Interviewer: The target is an unnamed protein from Planctomycetia, and its largely helical site mixes oily side chains with charged ones. How does a binder cover such a surface without stripping water from charges it cannot pair?

The target sequence is: MNTWLTDIMRKANERPFPEADVARMTAYYARLPARLKLGEELERAEAGLARRLHEELTRRHPDRQTYSRPLAQDLVESLRHVNLSVLADDPRLLRYRWTEHLARVLPELGVDPLEVRDAYLVLRELIEGRLTGSSWEVFRPAFDEMTDALTAVPSPTA

The starting minibinder, 84 residues long, is: MRRSIASFDSREDIRRVKREILLFLLAVALYASALPDDEAEEYLRRLANIIAESGIPPELSKEGDRALEALETGDFEGIRELLR

Here is the predicted structure of the unmutated complex.
């Protein structure tokens, strides 16, 4: 996994920074405390989250047979990809590495789209309750873009 | 029984990005060493505050402590060593 941070770090050792790189570094630097704060809150929020997701999904949907520890672990991995994408300031990590992969694989495994939707709604509720308001506003746009993509019904062709 | 759909465990990737962020801040500090003294001093102070306040992860705390000390003392040779 390579990010633009890797490129900047390499340039710092081998040549003076170009002015365009300084501008990019400055923009990234301005938001870095908020990124790190969200990351710390998300890592703290993971504690016991897979178990809580399993419990809540079982409580809300007792007739469904697919709520298991592996599904809860996949939901936790979604949070890790949001964290990764925000930390690196690289939306490709959430969009292409995780969301597109998940959208392709879930139907192939026969996962019910309604089950996916319900699971991510529960995850959203639990995480909103575990983040500060400022971190929630940093988190929410990326998370909602991901879940909208995962739960979208493909348009039928004519 | 369903299995996890991903072989991913991104905790290691997150740790790697946090290490890259620390190294990025050190690289910015080396750039700042070429600025006029008053600009450089302000830049280094802000970098040290980010490391100290933002909670570099515990597994990086020794590296973080050394980075913070080097930034606070202006030890650019120490910073270069941390970037190697």
């Amino acid at each position: 996994m390579n990010t633009w941070l890797t490129d900047i770090m390499r340039k710092a050792n081998e040549r003076p920074f170009p002015e365009a790189d300084v501008a990019r570094m400055t923009a990234y630097y301005a938001r870095l405390p908020a990124r790190l704060k969200l990351g710390e809150e998300l890592e703290r929020a993971e504690a016991g989250l897979a178990r809580r997701l399993h419990e809540e999904l079982t409580r809300r949907h007792p007739d469904r047979q697919t709520y298991s520890r592996p599904l809860a672990q996949d939901l936790v991995e979604s949070l890790r990809h949001v964290n990764l994408s925000v930390l690196a300031d690289d939306p490709r990590l959430l969009r292409y590495r995780w969301t597109e992969h998940l959208a392709r694989v879930l139907p192939e495994l026969g996962v019910d789209p309604l089950e996916v939707r319900d699971a991510y709604l529960v995850l959203r509720e639990l995480i909103e309750g575990r983040l500060t308001g400022s971190s929630w506003e940093v988190f929410r746009p990326a998370f909602d873009e991901m879940t909208d993509a995962l739960t979208a019904v493909p348009s039928p062709t004519a | 029984m369903r299995r996890s759909i991903a072989s991913f465990d991104s905790r290691e990737d997150i740790r790697r990005v946090k290490r890259e962020i620390l190294l990025f801040l050190l690289a910015v500090a080396l750039y700042a060493s070429a600025l006029p003294d008053d600009e450089a001093e302000e830049y280094l102070r802000r970098l040290a505050n980010i490391i100290a306040e933002s909670g570099i992860p515990p597994e990086l705390s020794k590296e973080g402590d050394r980075a913070l000390e080097a930034l606070e003392t202006g030890d650019f040779e120490g910073i270069r060593e941390l970037l190697r």

Designer: We can follow that through swaps in the binder, comparing each variant with the baseline, the best design so far. All structures and outcomes here are computed from models of the interface, not measured.

Interviewer: What comes of aspartate 9 to serine with phenylalanine 24 to histidine?

Designer: The pair is predicted to be deleterious. Ser9 gives up a salt bridge to target Arg80. His24 gains a hydrogen bond to target Tyr29 but sets a more polar ring against the target's Leu5, Ile8 and Met25. Either swap could be responsible.

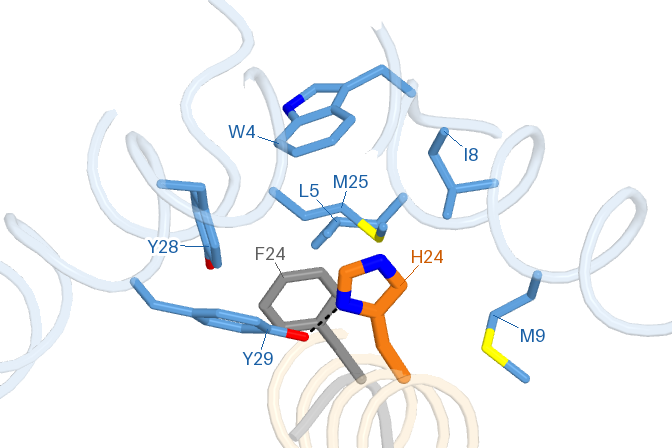
Phenylalanine 24 to histidine near target Leu5, Met25 and Tyr29, with the old side chain gray, the new one orange and target residues blue. Throughout, dashed lines are the polar contacts of just the one model drawn; only those that persist from model to model count as bonds in the text.

Interviewer: And serine 10 to arginine with tyrosine 31 to methionine?

Designer: That is also predicted to be deleterious. Ser10, in a binder loop, hydrogen-bonds to target Glu77, whereas arginine lies against the target's Arg80 and His81. Met31 keeps target Val22 but loses the aromatic contact with target Phe17.

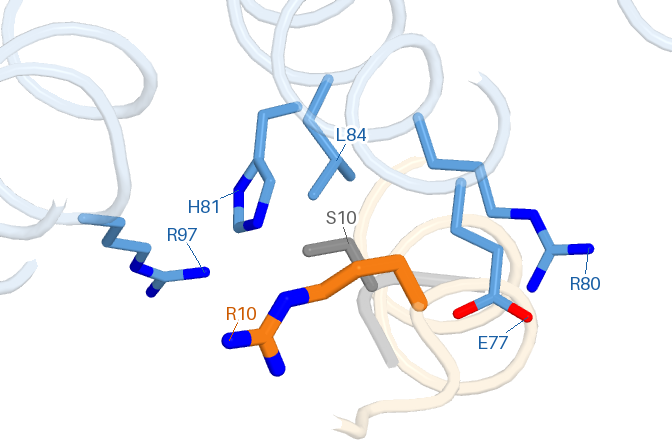
Serine 10 to arginine, with target Glu77, Arg80 and His81.

Interviewer: What about arginine 16 to methionine and arginine 46 to threonine?

Designer: They are predicted to be neutral, so the baseline stays. Met16 only grazes target Met1, which the arginine rests against, while Thr46 preserves the contact with target Tyr29.

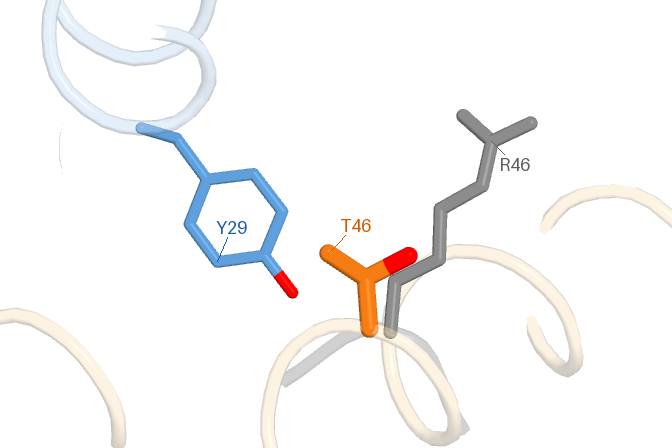
Arginine 46 to threonine beside target Tyr29.

Interviewer: Leucine 25 to tyrosine, with alanine 27 to glycine?

Designer: The prediction is deleterious. Tyr25 meets target Tyr29 and Leu32 as leucine does, but binder Tyr43 loses its contact with that tyrosine. Position 27 hardly reaches the target either way, though flexible glycine may destabilize the binder's second helix.

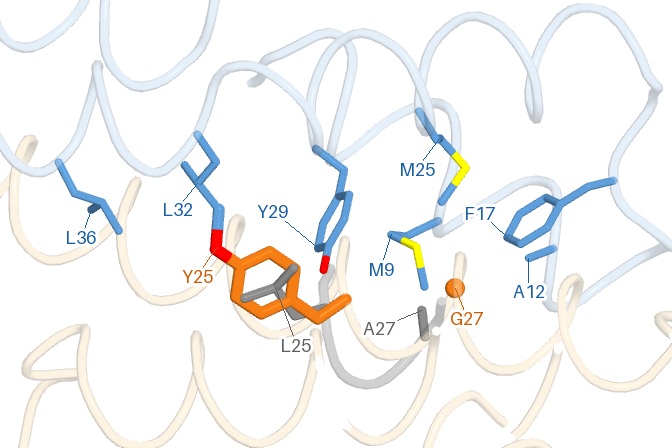
Leucine 25 to tyrosine and alanine 27 to glycine, with target Met9, Phe17, Tyr29 and Leu32.

Interviewer: How do lysine 18 to glutamine and isoleucine 56 to phenylalanine fare?

Designer: They are predicted to be beneficial, and both enter the baseline. Phe56 reaches from a loop to target Leu36, where isoleucine has no lasting contact. Gln18 surrenders the salt bridge to target Glu43, but binder Arg15 takes it over. The gain plausibly comes from covering more hydrophobic surface while keeping that charge paired.

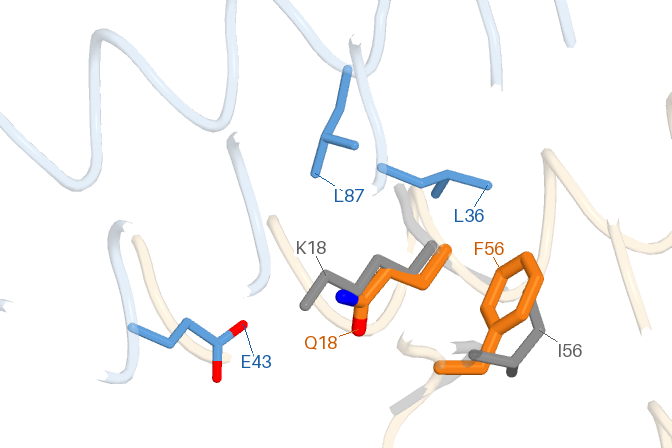
Lysine 18 to glutamine and isoleucine 56 to phenylalanine, with target Leu36, Glu43 and Leu87.

Interviewer: What of arginine 15 to valine, with the binder's arginine 80 to threonine?

Designer: This variant is predicted to be strongly deleterious. Valine cannot maintain the salt bridge to target Glu43. Binder Arg80 only brushes target Asn13 before the swap, so the lost bridge seems the likelier cause.

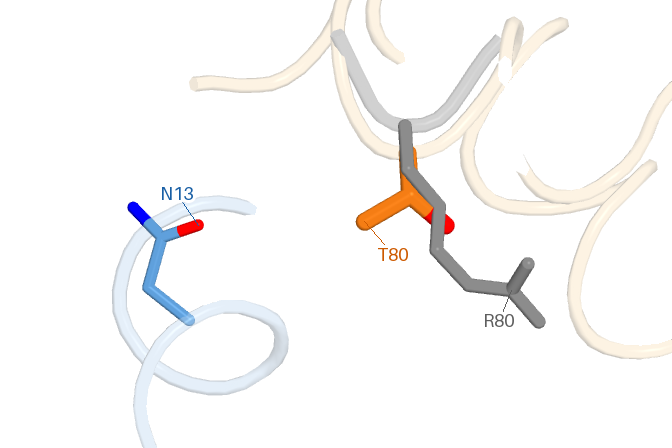
Binder arginine 80 to threonine, with target Asn13.

Interviewer: Suppose arginine 2 to isoleucine accompanies phenylalanine 24 to histidine.

Designer: Together they are predicted to be strongly deleterious. Ile2 finds the target's Leu71, Leu102 and Leu106 but forfeits a salt bridge to its Asp74. His24 again brings polarity into an oily patch, and binder Ser10 loses its hydrogen bond to target Glu77. The blame cannot be divided between the swaps.

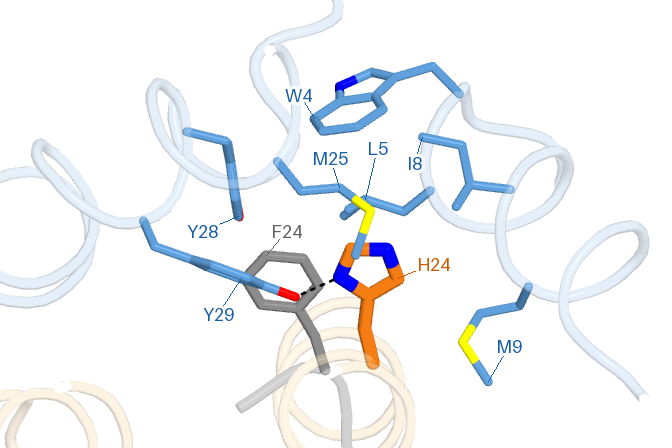
Phenylalanine 24 to histidine among target Trp4, Leu5, Ile8, Met25 and Tyr29.

Interviewer: And serine 10 to phenylalanine with valine 17 to leucine?

Designer: The predicted effect is strongly deleterious. Phe10 leans on target Arg80 and His81 but has no hydroxyl to offer target Glu77. Leu17 retains valine's partners and adds target Met1, which points suspicion toward position 10.

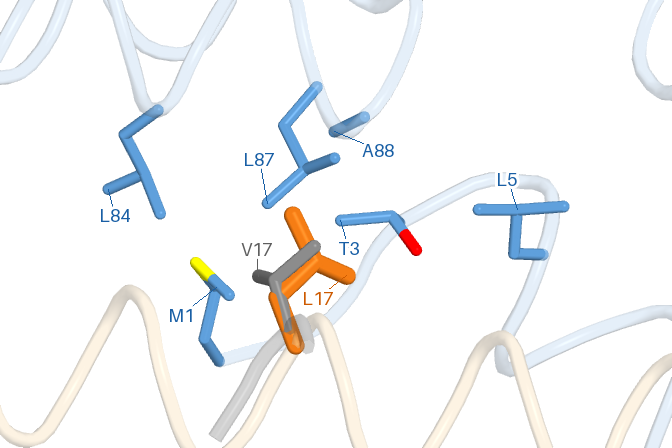
Valine 17 to leucine, with target Met1, Leu84, Leu87 and Ala88.

Interviewer: What happens with serine 4 to glutamate and arginine 15 to alanine?

Designer: They are predicted to be strongly deleterious. Position 4 has little contact to lose, but Ala15 drops the bridge to target Glu43, and binder Phe56 comes away from target Leu36. Both replacements of Arg15 thus accompany large setbacks, suggesting its charge matters.

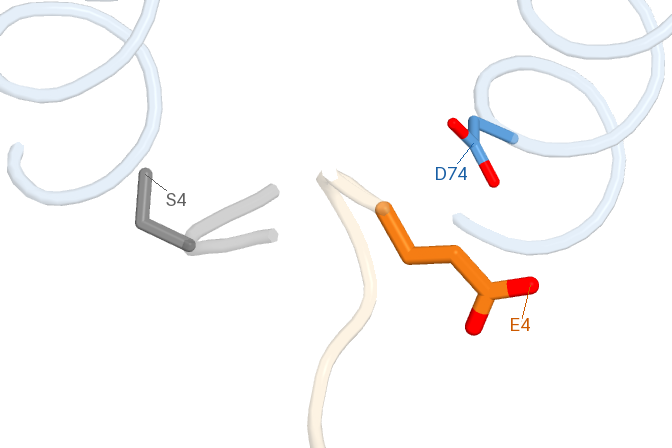
Serine 4 to glutamate with target Asp74, the old binder overlaid on the new pose.

Interviewer: Isoleucine 5 to proline, plus isoleucine 14 to serine?

Designer: That combination is predicted to be strongly deleterious. The binder cannot be placed reliably, so its new contacts are unknown. In the baseline, Ile5 sits against target Leu102 and Val105, and Ile14 against target Arg80, Asn83 and Leu84. Proline may disrupt the first helix, while serine removes hydrophobic bulk from the second.

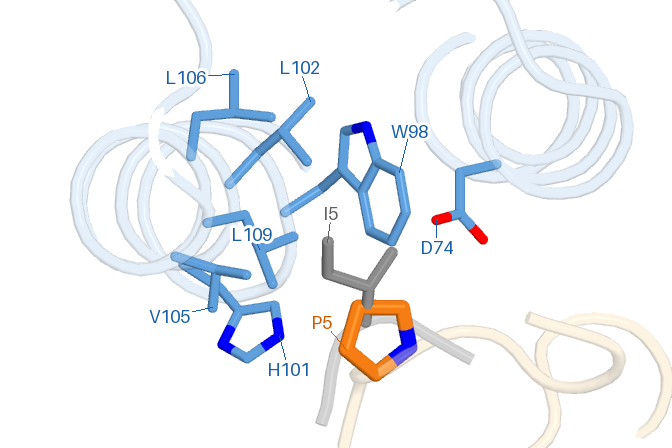
Isoleucine 5 to proline, with target Asp74, Leu102, Val105 and Leu109.

Interviewer: How about isoleucine 14 to tyrosine and glutamate 20 to tryptophan?

Designer: Again the prediction is strongly deleterious, with a pose too uncertain to interpret. The baseline's Glu20 hydrogen-bonds to target Thr3 and Thr6, and its Ile14 nestles against a target helix. Large rings may not fit those places, but that is conjecture.

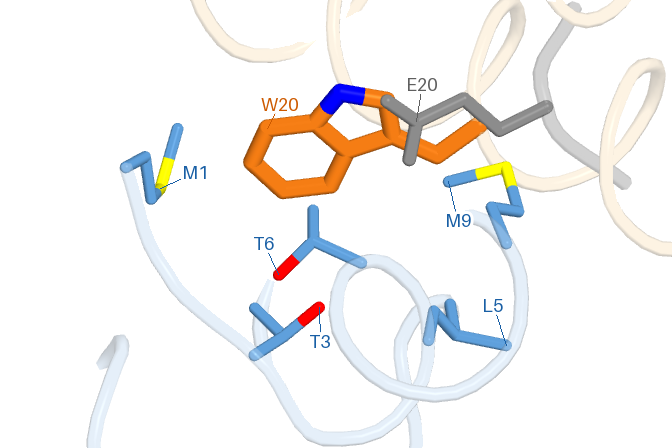
Glutamate 20 to tryptophan, with target Thr3, Thr6 and Met9.

Interviewer: What follows from arginine 46 to phenylalanine and glycine 55 to proline?

Designer: These are predicted to be strongly beneficial, and both are carried forward. In the third helix, Phe46 exchanges target Tyr29 for target Thr26 and Ala30. Pro55 settles against the target's Leu36 and Lys37, whereas glycine merely skims its Glu40. Both rings offer nonpolar surface to this stretch, and proline may stiffen the loop, though neither can take sole credit. The gain comes despite binder Glu20 losing its hydrogen bonds to the target's threonines.

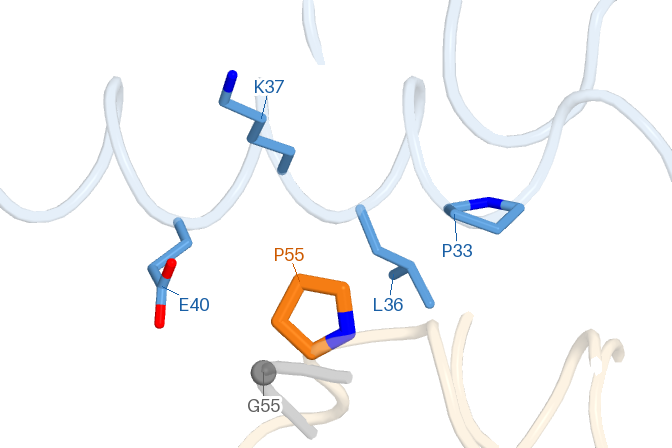
Glycine 55 to proline, with target Pro33, Leu36, Lys37 and Glu40.

Interviewer: And aspartate 13 to glutamate with isoleucine 50 to valine?

Designer: They are predicted to be neutral and are not kept. Glu13 preserves the salt bridge to target Arg97. The shorter Val50 loses target Ala30 and Pro33 but holds target Tyr29 and Leu32, which may suffice.

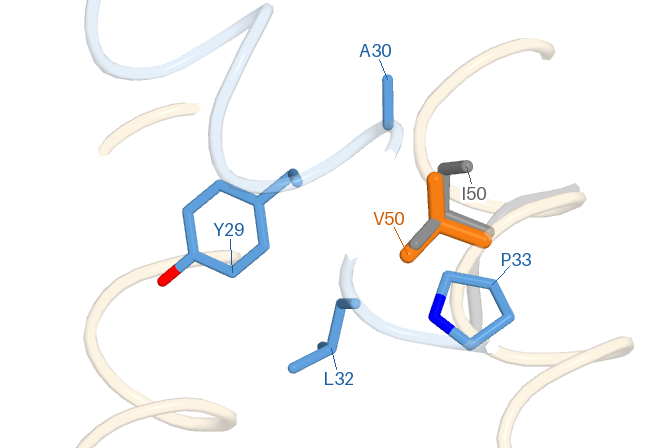
Isoleucine 50 to valine, with target Tyr29, Ala30, Leu32 and Pro33.

Interviewer: What do arginine 3 to glutamate and serine 10 to threonine do?

Designer: Their effect is predicted to be neutral, leaving the baseline unchanged. Position 3 has no stable partner with either charge. Thr10 keeps a hydrogen bond to target Glu77 and adds one to target Arg97, while binder Asp9 loses its bridge to target Arg80. Unlike arginine or phenylalanine, threonine shares serine's hydroxyl, which may explain the tolerance.

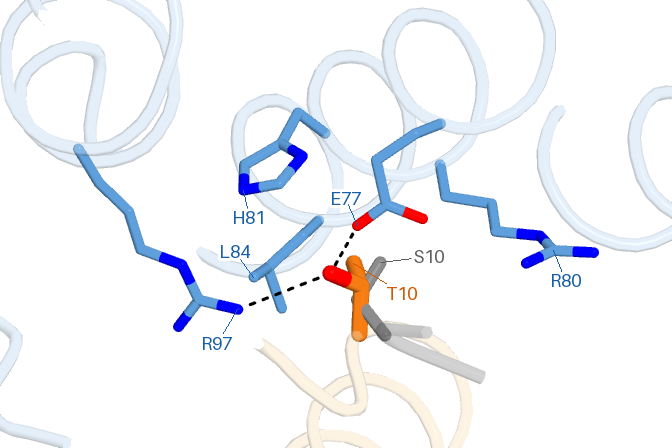
Serine 10 to threonine, with target Glu77, Arg80, His81 and Arg97.

Interviewer: Isoleucine 14 to valine, alongside serine 54 to proline?

Designer: This pair is predicted to be strongly deleterious. Val14 still touches target Leu84 but no longer reaches target Arg80 or Asn83. Position 54 stays peripheral, yet nearby binder Ile50 and Glu53 lose target Ala30 and Pro33, respectively. Either a poorer fit at 14 or a distorted loop could be at work.

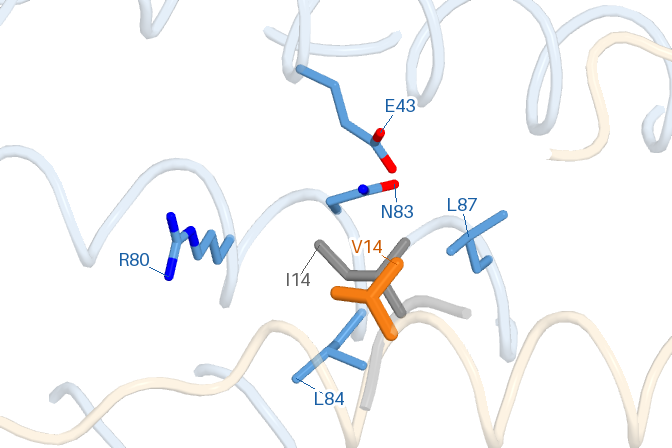
Isoleucine 14 to valine, with target Arg80, Asn83 and Leu84.

Interviewer: And phenylalanine 8 to arginine with phenylalanine 24 to asparagine?

Designer: The variant is predicted to be neutral, so the baseline stands. Arg8 leaves target His81, and binder Asp13 loses its bridge to target Arg97. Asn24 stays against target Met9 and hydrogen-bonds to the backbone of target Leu5, perhaps compensating. The contacts do not fully explain this, and it cautions against blaming polarity alone for the histidine variants.

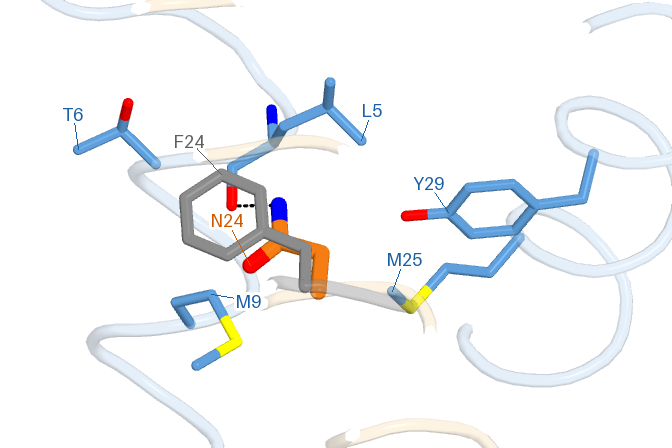
Phenylalanine 24 to asparagine, with target Leu5, Thr6 and Met9.

Interviewer: Which design comes out best overall?

Designer: The one combining lysine 18 to glutamine, arginine 46 to phenylalanine, glycine 55 to proline and isoleucine 56 to phenylalanine. Relative to the start, that set is predicted to be strongly beneficial, and the interface is modelled with confidence.

Its sequence is: MRRSIASFDSREDIRRVQREILLFLLAVALYASALPDDEAEEYLRFLANIIAESPFPPELSKEGDRALEALETGDFEGIRELLR

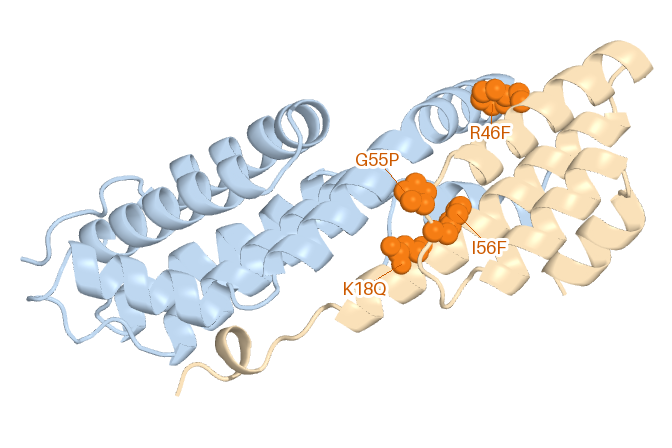
The whole final complex, with the target pale blue, the binder pale orange and side chains that differ from the start as orange spheres.

Interviewer: So what does this target want from a binder?

Designer: The predictions favor broad nonpolar coverage of the target from Thr26 to Lys37, supplied by binder Phe46, Pro55 and Phe56, with isoleucine or valine at 50. They favor keeping binder Ile14 against target Arg80, Asn83 and Leu84, while the binder's Ile5, Val17 and Ile21 provide further hydrophobic contact.

Among polar contacts, they favor a positive partner for target Glu43, here binder Arg15, and a small hydroxyl side chain at binder position 10 for target Glu77. Binder Arg2, paired with target Asp74, may also be worth keeping.

They disfavor bulky residues at binder position 10, resizing Ile14 and removing the charge at 15, and possibly proline at 5 or glycine at 27. At position 24, histidine appears only in deleterious variants, yet asparagine is tolerated on a later baseline. Because the swaps all come in pairs, each preference for a single position remains an inference.